The target is the Bacterial toxin 44 domain-containing protein from Pseudomonas.

Target sequence: MEELAAYIADEMNRNISHPSVLEMKELNSYDAEAETREYMALPFYKRLGTQPDFHAFALAKQARAFALWTERVGQNRPWDHKPMIKSKFDGAWQKQGAHDYFHDIWSNIHYGYVGIASGFSESVLFDGAGAEQIISDTVRRIQHGEKYPGPSKTPNVEGLRAWDDAPDRESIQIGVNLYHRYPQGGIRSKIIMEKVLEIHPARWMKGIRPHECE

Starting binder sequence: SKEKWRATAEDTKELLIKDAKKSPGGSGVNVLPELFKALETAAEKLVNGEDDDDLEEEELEYRTGRRRSRR

The two are predicted to dock like this:
């Protein structure tokens, strides 16, 4: 499992300076309140027309940034690490001690880390992940019928993020917290392993399972 | 069928709107346009027969919560 942590650490360190991250960060940096204050400081004769809708500009820039994000992290897109993890590390479950850990954990740590680096709020990242899960579950339900369960909500969680799994929210939070601590990169596999293993196994819920020798 | 897809897609859009309004800080509303595009793209792939995503047993076990207990 440490080799997988090294792989995802290298991805995190490389991707926070990716041109797409820099573009999204620029789009997400638009400050409608500052623009409004500058406009309101103008002499009245420069404010006779319709005031620009600075809030609408900010929303449009955020929507454009989120579209770029989806092109990066969407299913089978460059920053969907699950296919590569399955190929490099023998499937969707990786052994650590007495447990197997689900490959989504590492993909979500990257998502949280690079997502904050891209200038998205935590709320957008968690809700975006929940919404993506709703779409994926809907599509797979239509394709596979009753064999596949549809969207599933976590009890006592509000908003779109409730439709993501609890292990996914836990691992996204690890990535977010790592960015707040290491905003310049320099993430090592050892620190990722430490943050994953310090969470009590029971809190991972279905994100881990007992390792069974077969 | 196309009719079952349309009904399911309408239910999914209503779900997305409802819970986007409940999202902390109102951030869920900003993601809706991209999500509606993703639904439309999925519908087009289904109609055209272009979707080649296979359902893997490991992902199904994870989504259902069912553990492999028989070996």
């Amino acid at each position: 499992m440490e080799e997988l942590a090294a792989y995802i650490a290298d991805e995190m360190n490389r991707n926070i300076s990716h041109p797409s991250v820099l573009e999204m960060k620029e789009l997400n940096s638009y400050d409608a309140e500052a623009e409004t204050r500058e406009y309101m400081a103008l002499p009245f004769y420069k404010r006779l027309g319709t005031q620009p809708d600075f809030h609408a500009f900010a929303l449009a820039k955020q929507a454009r940034a989120f579209a770029l994000w989806t092109e990066r992290v969407g299913q089978n897109r460059p920053w969907d690490h699950k296919p590569m993890i399955k190929s490099k590390f023998d499937g969707a479950w990786q052994k650590q001690g007495a447990h197997d850990y689900f490959h989504d954990i590492w993909s979500n740590i990257h998502y949280g880390y690079v997502g904050i680096a891209s200038g998205f709020s935590e709320s957008v990242l968690f809700d975006g992940a929940g919404a993506e899960q709703i779409i994926s579950d809907t599509v797979r339900r239509i394709q596979h019928g009753e064999k596949y369960p549809g969207p599933s909500k976590t009890p006592n969680v509000e908003g779109l993020r409730a439709w993501d799994d609890a292990p996914d929210r836990e691992s996204i939070q690890i990535g977010v917290n790592l960015y707040h601590r290491y905003p310049q990169g320099g993430i090592r596999s050892k620190i990722i392993m430490e943050k994953v293993l310090e969470i009590h196994p029971a809190r991972w819920m279905k994100g881990i399972r007992p390792h069974e020798c077969e | 069928s196309k009719e079952k897809w349309r009904a399911t897609a309408e239910d999914t859009k209503e779900l997305l709107i409802k819970d986007a309004k409940k999202s902390p800080g109102g951030s869920g509303v900003n993601v809706l346009p991209e999500l509606f595009k993703a639904l439309e793209t999925a519908a087009e792939k289904l109609v055209n027969g272009e979707d080649d995503d296979d359902l893997e047993e490991e992902e199904l076990e994870y989504r259902t919560g069912r553990r492999r207990s028989r070996r």

All structures here were modeled, so every effect on binding is a prediction rather than a measurement.

## Step 1: N30A

Binder N30, in helix 2, hydrogen-bonded to target Q62. With alanine there, the design ranked about the same, and the starting design remained the parent sequence. A30 only grazed target L59, Q62 and A63, which suggests that the hydrogen bond had contributed little.

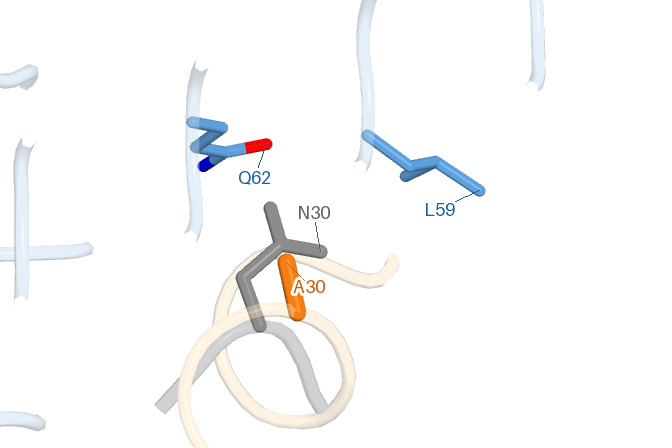
N30A beside target L59 and Q62, with the old side chain in gray, the new one in orange and target residues in blue. Throughout, dashed lines are the polar contacts of just the one model drawn; the text counts only contacts that most of the models share.

## Step 2: D19E

In binder helix 1, D19 lay against target G159, L160 and W163 and hydrogen-bonded to W163. Predicted binding was stronger with glutamate, and D19E entered the parent sequence. E19 kept the same partners. Elsewhere, binder K22 exchanged an unfavorable approach to target K153 for a salt bridge with target E158, and binder D53 gained one with target R140. The extra methylene may have let the helix settle more comfortably while still reaching W163.

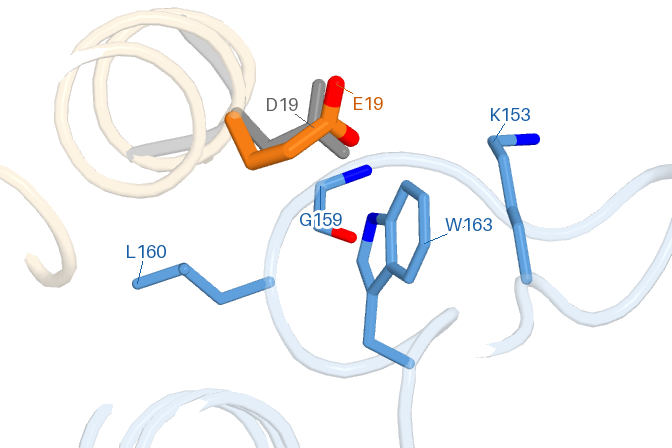
D19E with target K153, G159, L160 and W163.

## Step 3: E19M

Methionine replaced binder E19, removing the carboxylate that bonded to target W163. The variant ranked far worse and was dropped. M19 still touched target L160 and W163, but the hydrogen bond was gone, as were both salt bridges gained in step 2. Nonpolar contact alone apparently could not replace a good acceptor for the indole NH.

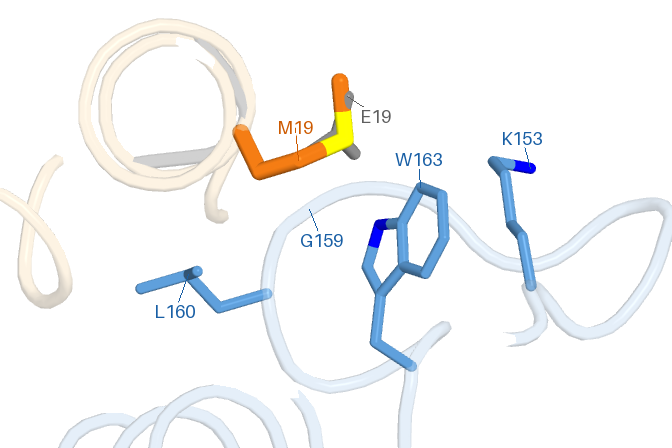
E19M with target K153, G159, L160 and W163.

## Step 4: D53E

Binder loop residue D53 made a hydrogen bond to target Q75 and a salt bridge to target R140. Lengthening it to glutamate left predicted binding essentially unchanged, so D53 stayed. E53 made both interactions, as though the loop could accommodate either length of acid.

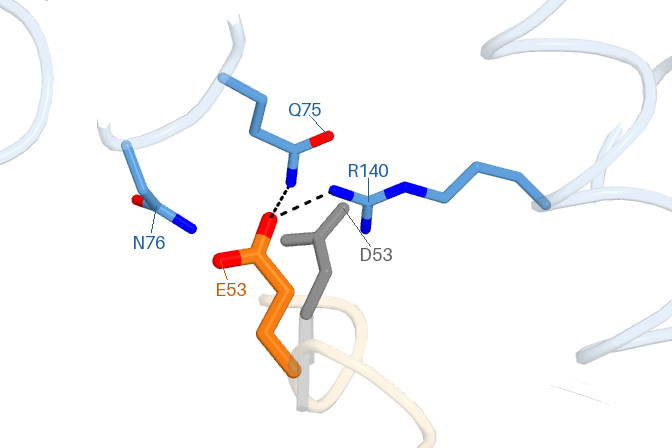
D53E near target Q75, N76 and R140.

## Step 5: N30I

In the current parent sequence, binder N30 only brushed target L59 and Q62. Isoleucine outperformed it in silico and was carried forward alongside E19. I30 nestled against target L59, Q62, F66 and V124. This largely nonpolar patch probably rewarded a hydrophobic side chain big enough to reach it, which would also explain why alanine had gained nothing.

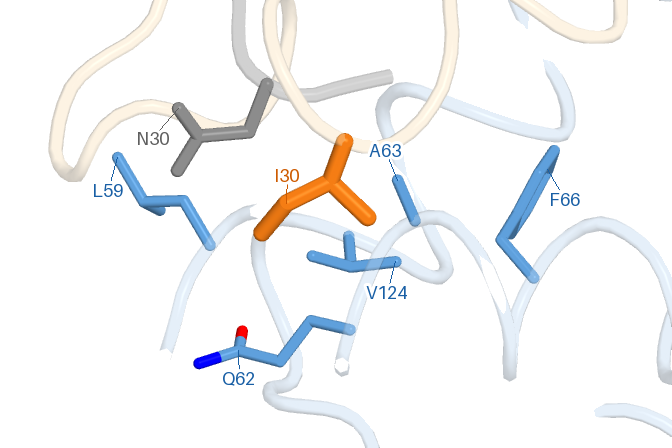
N30I among target L59, Q62, A63, F66 and V124.

## Step 6: E34Y

One turn along binder helix 2, E34 rested on target F66, A67 and T70 and hydrogen-bonded to T70. Tyrosine weakened predicted binding and was not kept. Y34 touched target F66 and T70 and found a hydrogen bond to target E132, but binder I30 lost contact with target L59 and V124. Fitting the ring may have cost the neighboring packing.

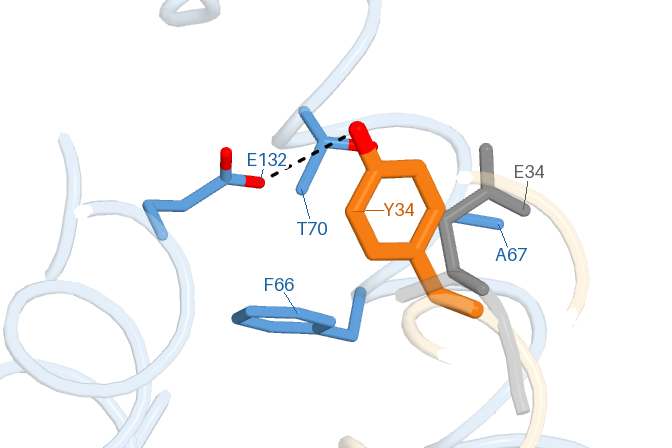
E34Y with target F66, A67, T70 and E132.

## Step 7: E19D

Binder E19, in contact with target L160 and W163, was returned to aspartate with I30 now present. The reversion ranked worse, so glutamate stayed. D19 kept the hydrogen bond to target W163 and even formed a salt bridge with target K153, yet binder K22 again sat near that lysine. As in step 2, the shorter acid came with a like-charge approach, a plausible source of the penalty.

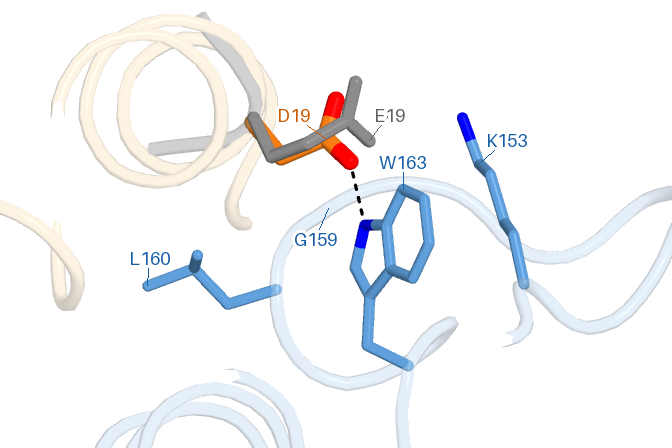
E19D with target K153, G159, L160 and W163.

## Step 8: L46F

L46, late in binder helix 2, leaned on target I142. A phenylalanine there ranked level with the parent sequence and was not adopted. F46 touched the same isoleucine, so the larger ring seems to have found nothing more to bury.

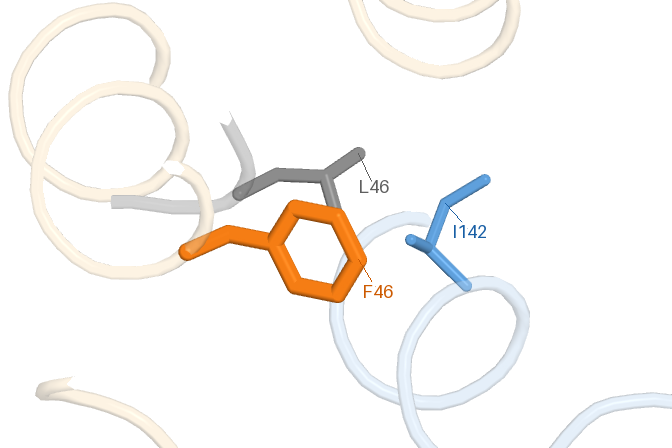
L46F beside target I142.

## Step 9: E19K

This substitution reversed the charge of binder E19, the hydrogen-bond partner of target W163. Predicted binding was far weaker, and E19 was retained. K19 still lay against target L160 and W163, but lysine cannot accept a hydrogen bond from the indole. That loss probably outweighed gains elsewhere, including a salt bridge from binder E61 to target R209.

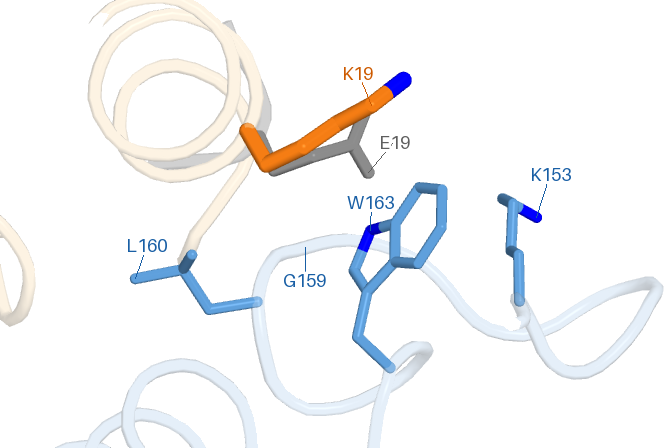
E19K with target K153, G159, L160 and W163.

## Step 10: W5I

Near the start of binder helix 1, W5 sat against target I142. The isoleucine variant ranked better, and W5I joined D19E and N30I in the parent sequence. I5 touched the same residue, while binder L46 gained contact with target V139 and binder Y62 hydrogen-bonded to target D165. A smaller side chain may have eased the overall fit, though the local contacts do not explain the gain.

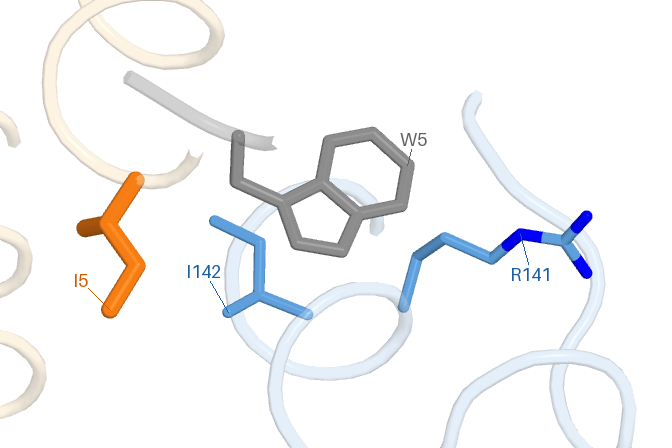
W5I beside target R141 and I142.

## Step 11: V31W

V31, in binder helix 2, fitted against target F66, V124 and G128. Tryptophan underperformed in silico, leaving valine in place. W31 added contacts with target W69 and D127 and a hydrogen bond to the backbone of target V124. However, binder L16, S27 and E34 lost packing against target I135, D127 and T70, respectively. The indole likely acted as a wedge in an already snug site.

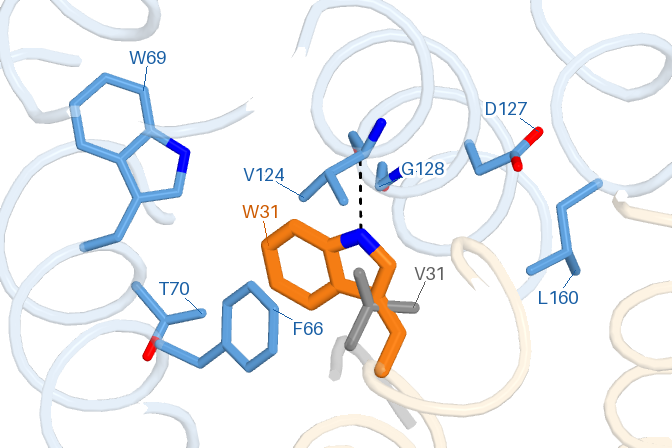
V31W among target F66, W69, V124, D127 and G128.

## Step 12: E34F

Binder E34, now touching target A67 and T70, was changed to phenylalanine. The design ranked worse and was set aside. F34 reached target F66 as well, but binder I30 and V31 both lost target V124. As with tyrosine, the ring appeared to disturb the preceding turn of helix.

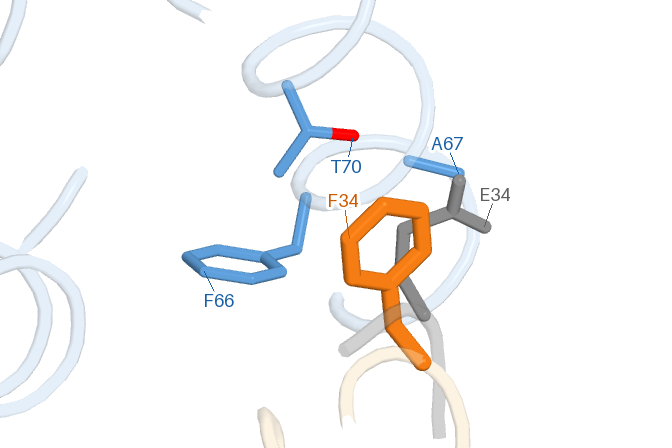
E34F with target F66, A67 and T70.

## Step 13: L39I

Binder L39, in helix 2, contacted target I135. Its isomer made no appreciable difference to predicted binding, and leucine remained. I39 held the same contact, suggesting that either shape served, although binder I5 and T12 lost their contacts with target I142 and T138.

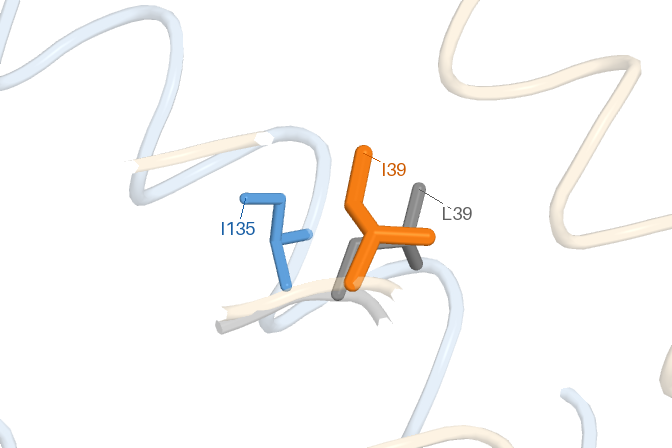
L39I beside target I135.

## Step 14: E34W

Tryptophan took the place of binder E34 next to target A67 and T70. It underperformed the parent sequence in silico and was discarded. W34 lay on target F66 and T70 and hydrogen-bonded to T70, while binder I5 and T12 lost their target contacts. Those losses had been tolerated in step 13, so the added bulk or the missing charge seems a likelier cause.

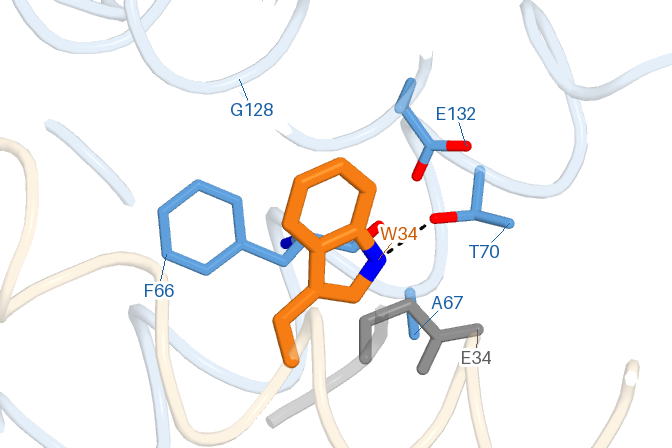
E34W with target F66, A67, T70, G128 and E132.

## Step 15: E19K

Lysine again replaced binder E19 against target L160 and W163, this time with I5 present. Predicted binding was weaker, and the parent sequence stood. K19 preserved the packing but lacked the hydrogen bond to W163, again pointing to the value of an acceptor here.

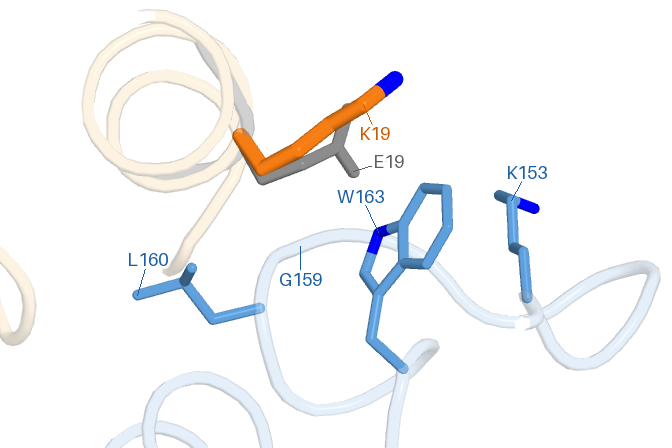
E19K shown with target K153, G159, L160 and W163.

## Step 16: E34L

Binder E34, resting on target A67 and T70, was exchanged for leucine, a nonpolar residue of similar size. This ranked worse, so glutamate was kept. L34 retained both contacts and added target F66, while binder V31 lost target V124. Aromatic bulk therefore could not be the whole story at position 34. The site may favor a flexible, charged side chain, though the contacts do not show why.

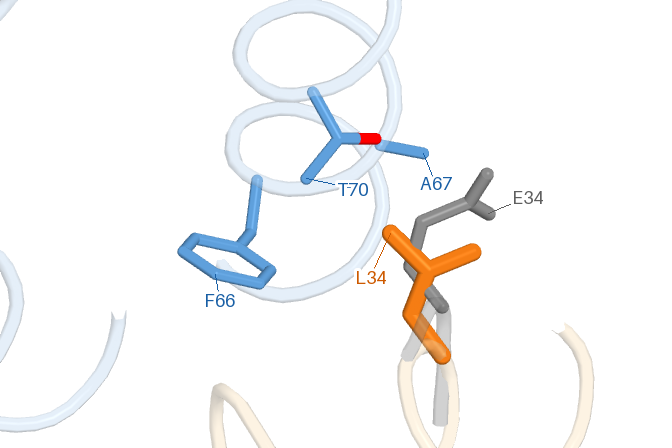
E34L with target F66, A67 and T70.

## Step 17: L55V

Binder loop residue L55 lay against target R140, H144 and Y148. Valine performed comparably in silico and was not carried forward. V55 reached the same residues, so the shorter side chain apparently sufficed, even though binder R63 lost its hydrogen bond to target Y148.

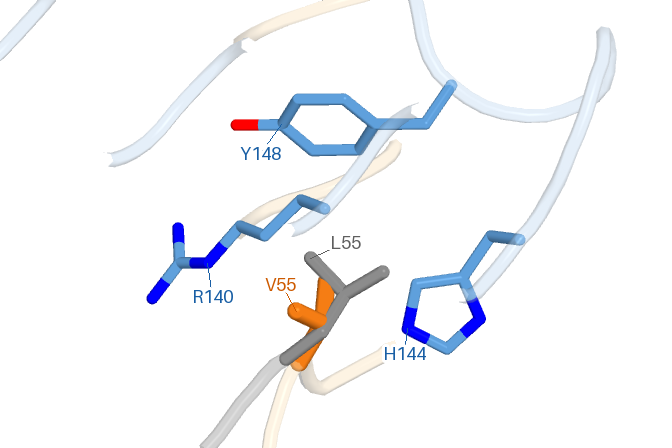
L55V near target R140, H144 and Y148.

## What the predictions favor

The best design was W5I/D19E/N30I, which ranked far better than the start and had a confidently predicted interface.

Final binder sequence: SKEKIRATAEDTKELLIKEAKKSPGGSGVIVLPELFKALETAAEKLVNGEDDDDLEEEELEYRTGRRRSRR

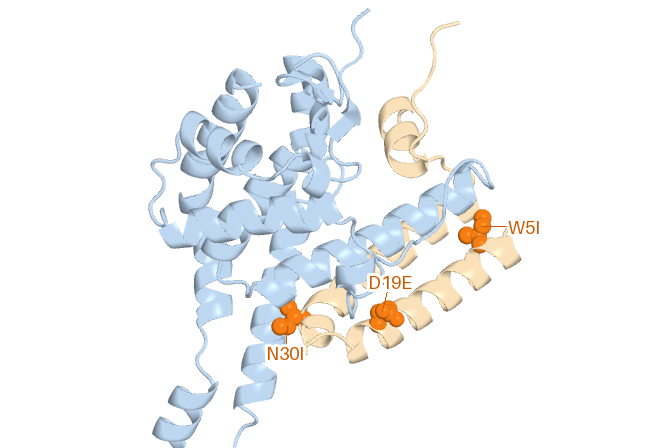
The final complex, with the target in pale blue, the binder in pale orange and the W5I/D19E/N30I side chains as orange spheres.

In binder helix 1, the predictions favor glutamate at position 19, accepting a hydrogen bond from target W163, and isoleucine over tryptophan at position 5, against target I142. In helix 2, they favor isoleucine at 30 and a compact valine at 31 on the nonpolar patch around target F66 and V124, with glutamate at 34 beside target T70. Binder positions 39, 46 and 55 each tolerated another hydrophobic residue, and 53 took either acid.

Other parts of the modeled interface were never varied, so their importance is inferred from contacts alone. Binder L15, L16 and L35 covered the surface around target A131, I134 and I135, and binder Y62 lay against target W93 and F102. Binder E56, E59, E61 and R63 formed salt bridges with target K86, R140, R209 and D165, respectively.

The predictions argue against shortening the acid at binder position 19, and more strongly against replacing it with methionine or lysine. They also disfavor tryptophan at 31 and aromatics or leucine at 34, where new local contacts came with lost packing elsewhere.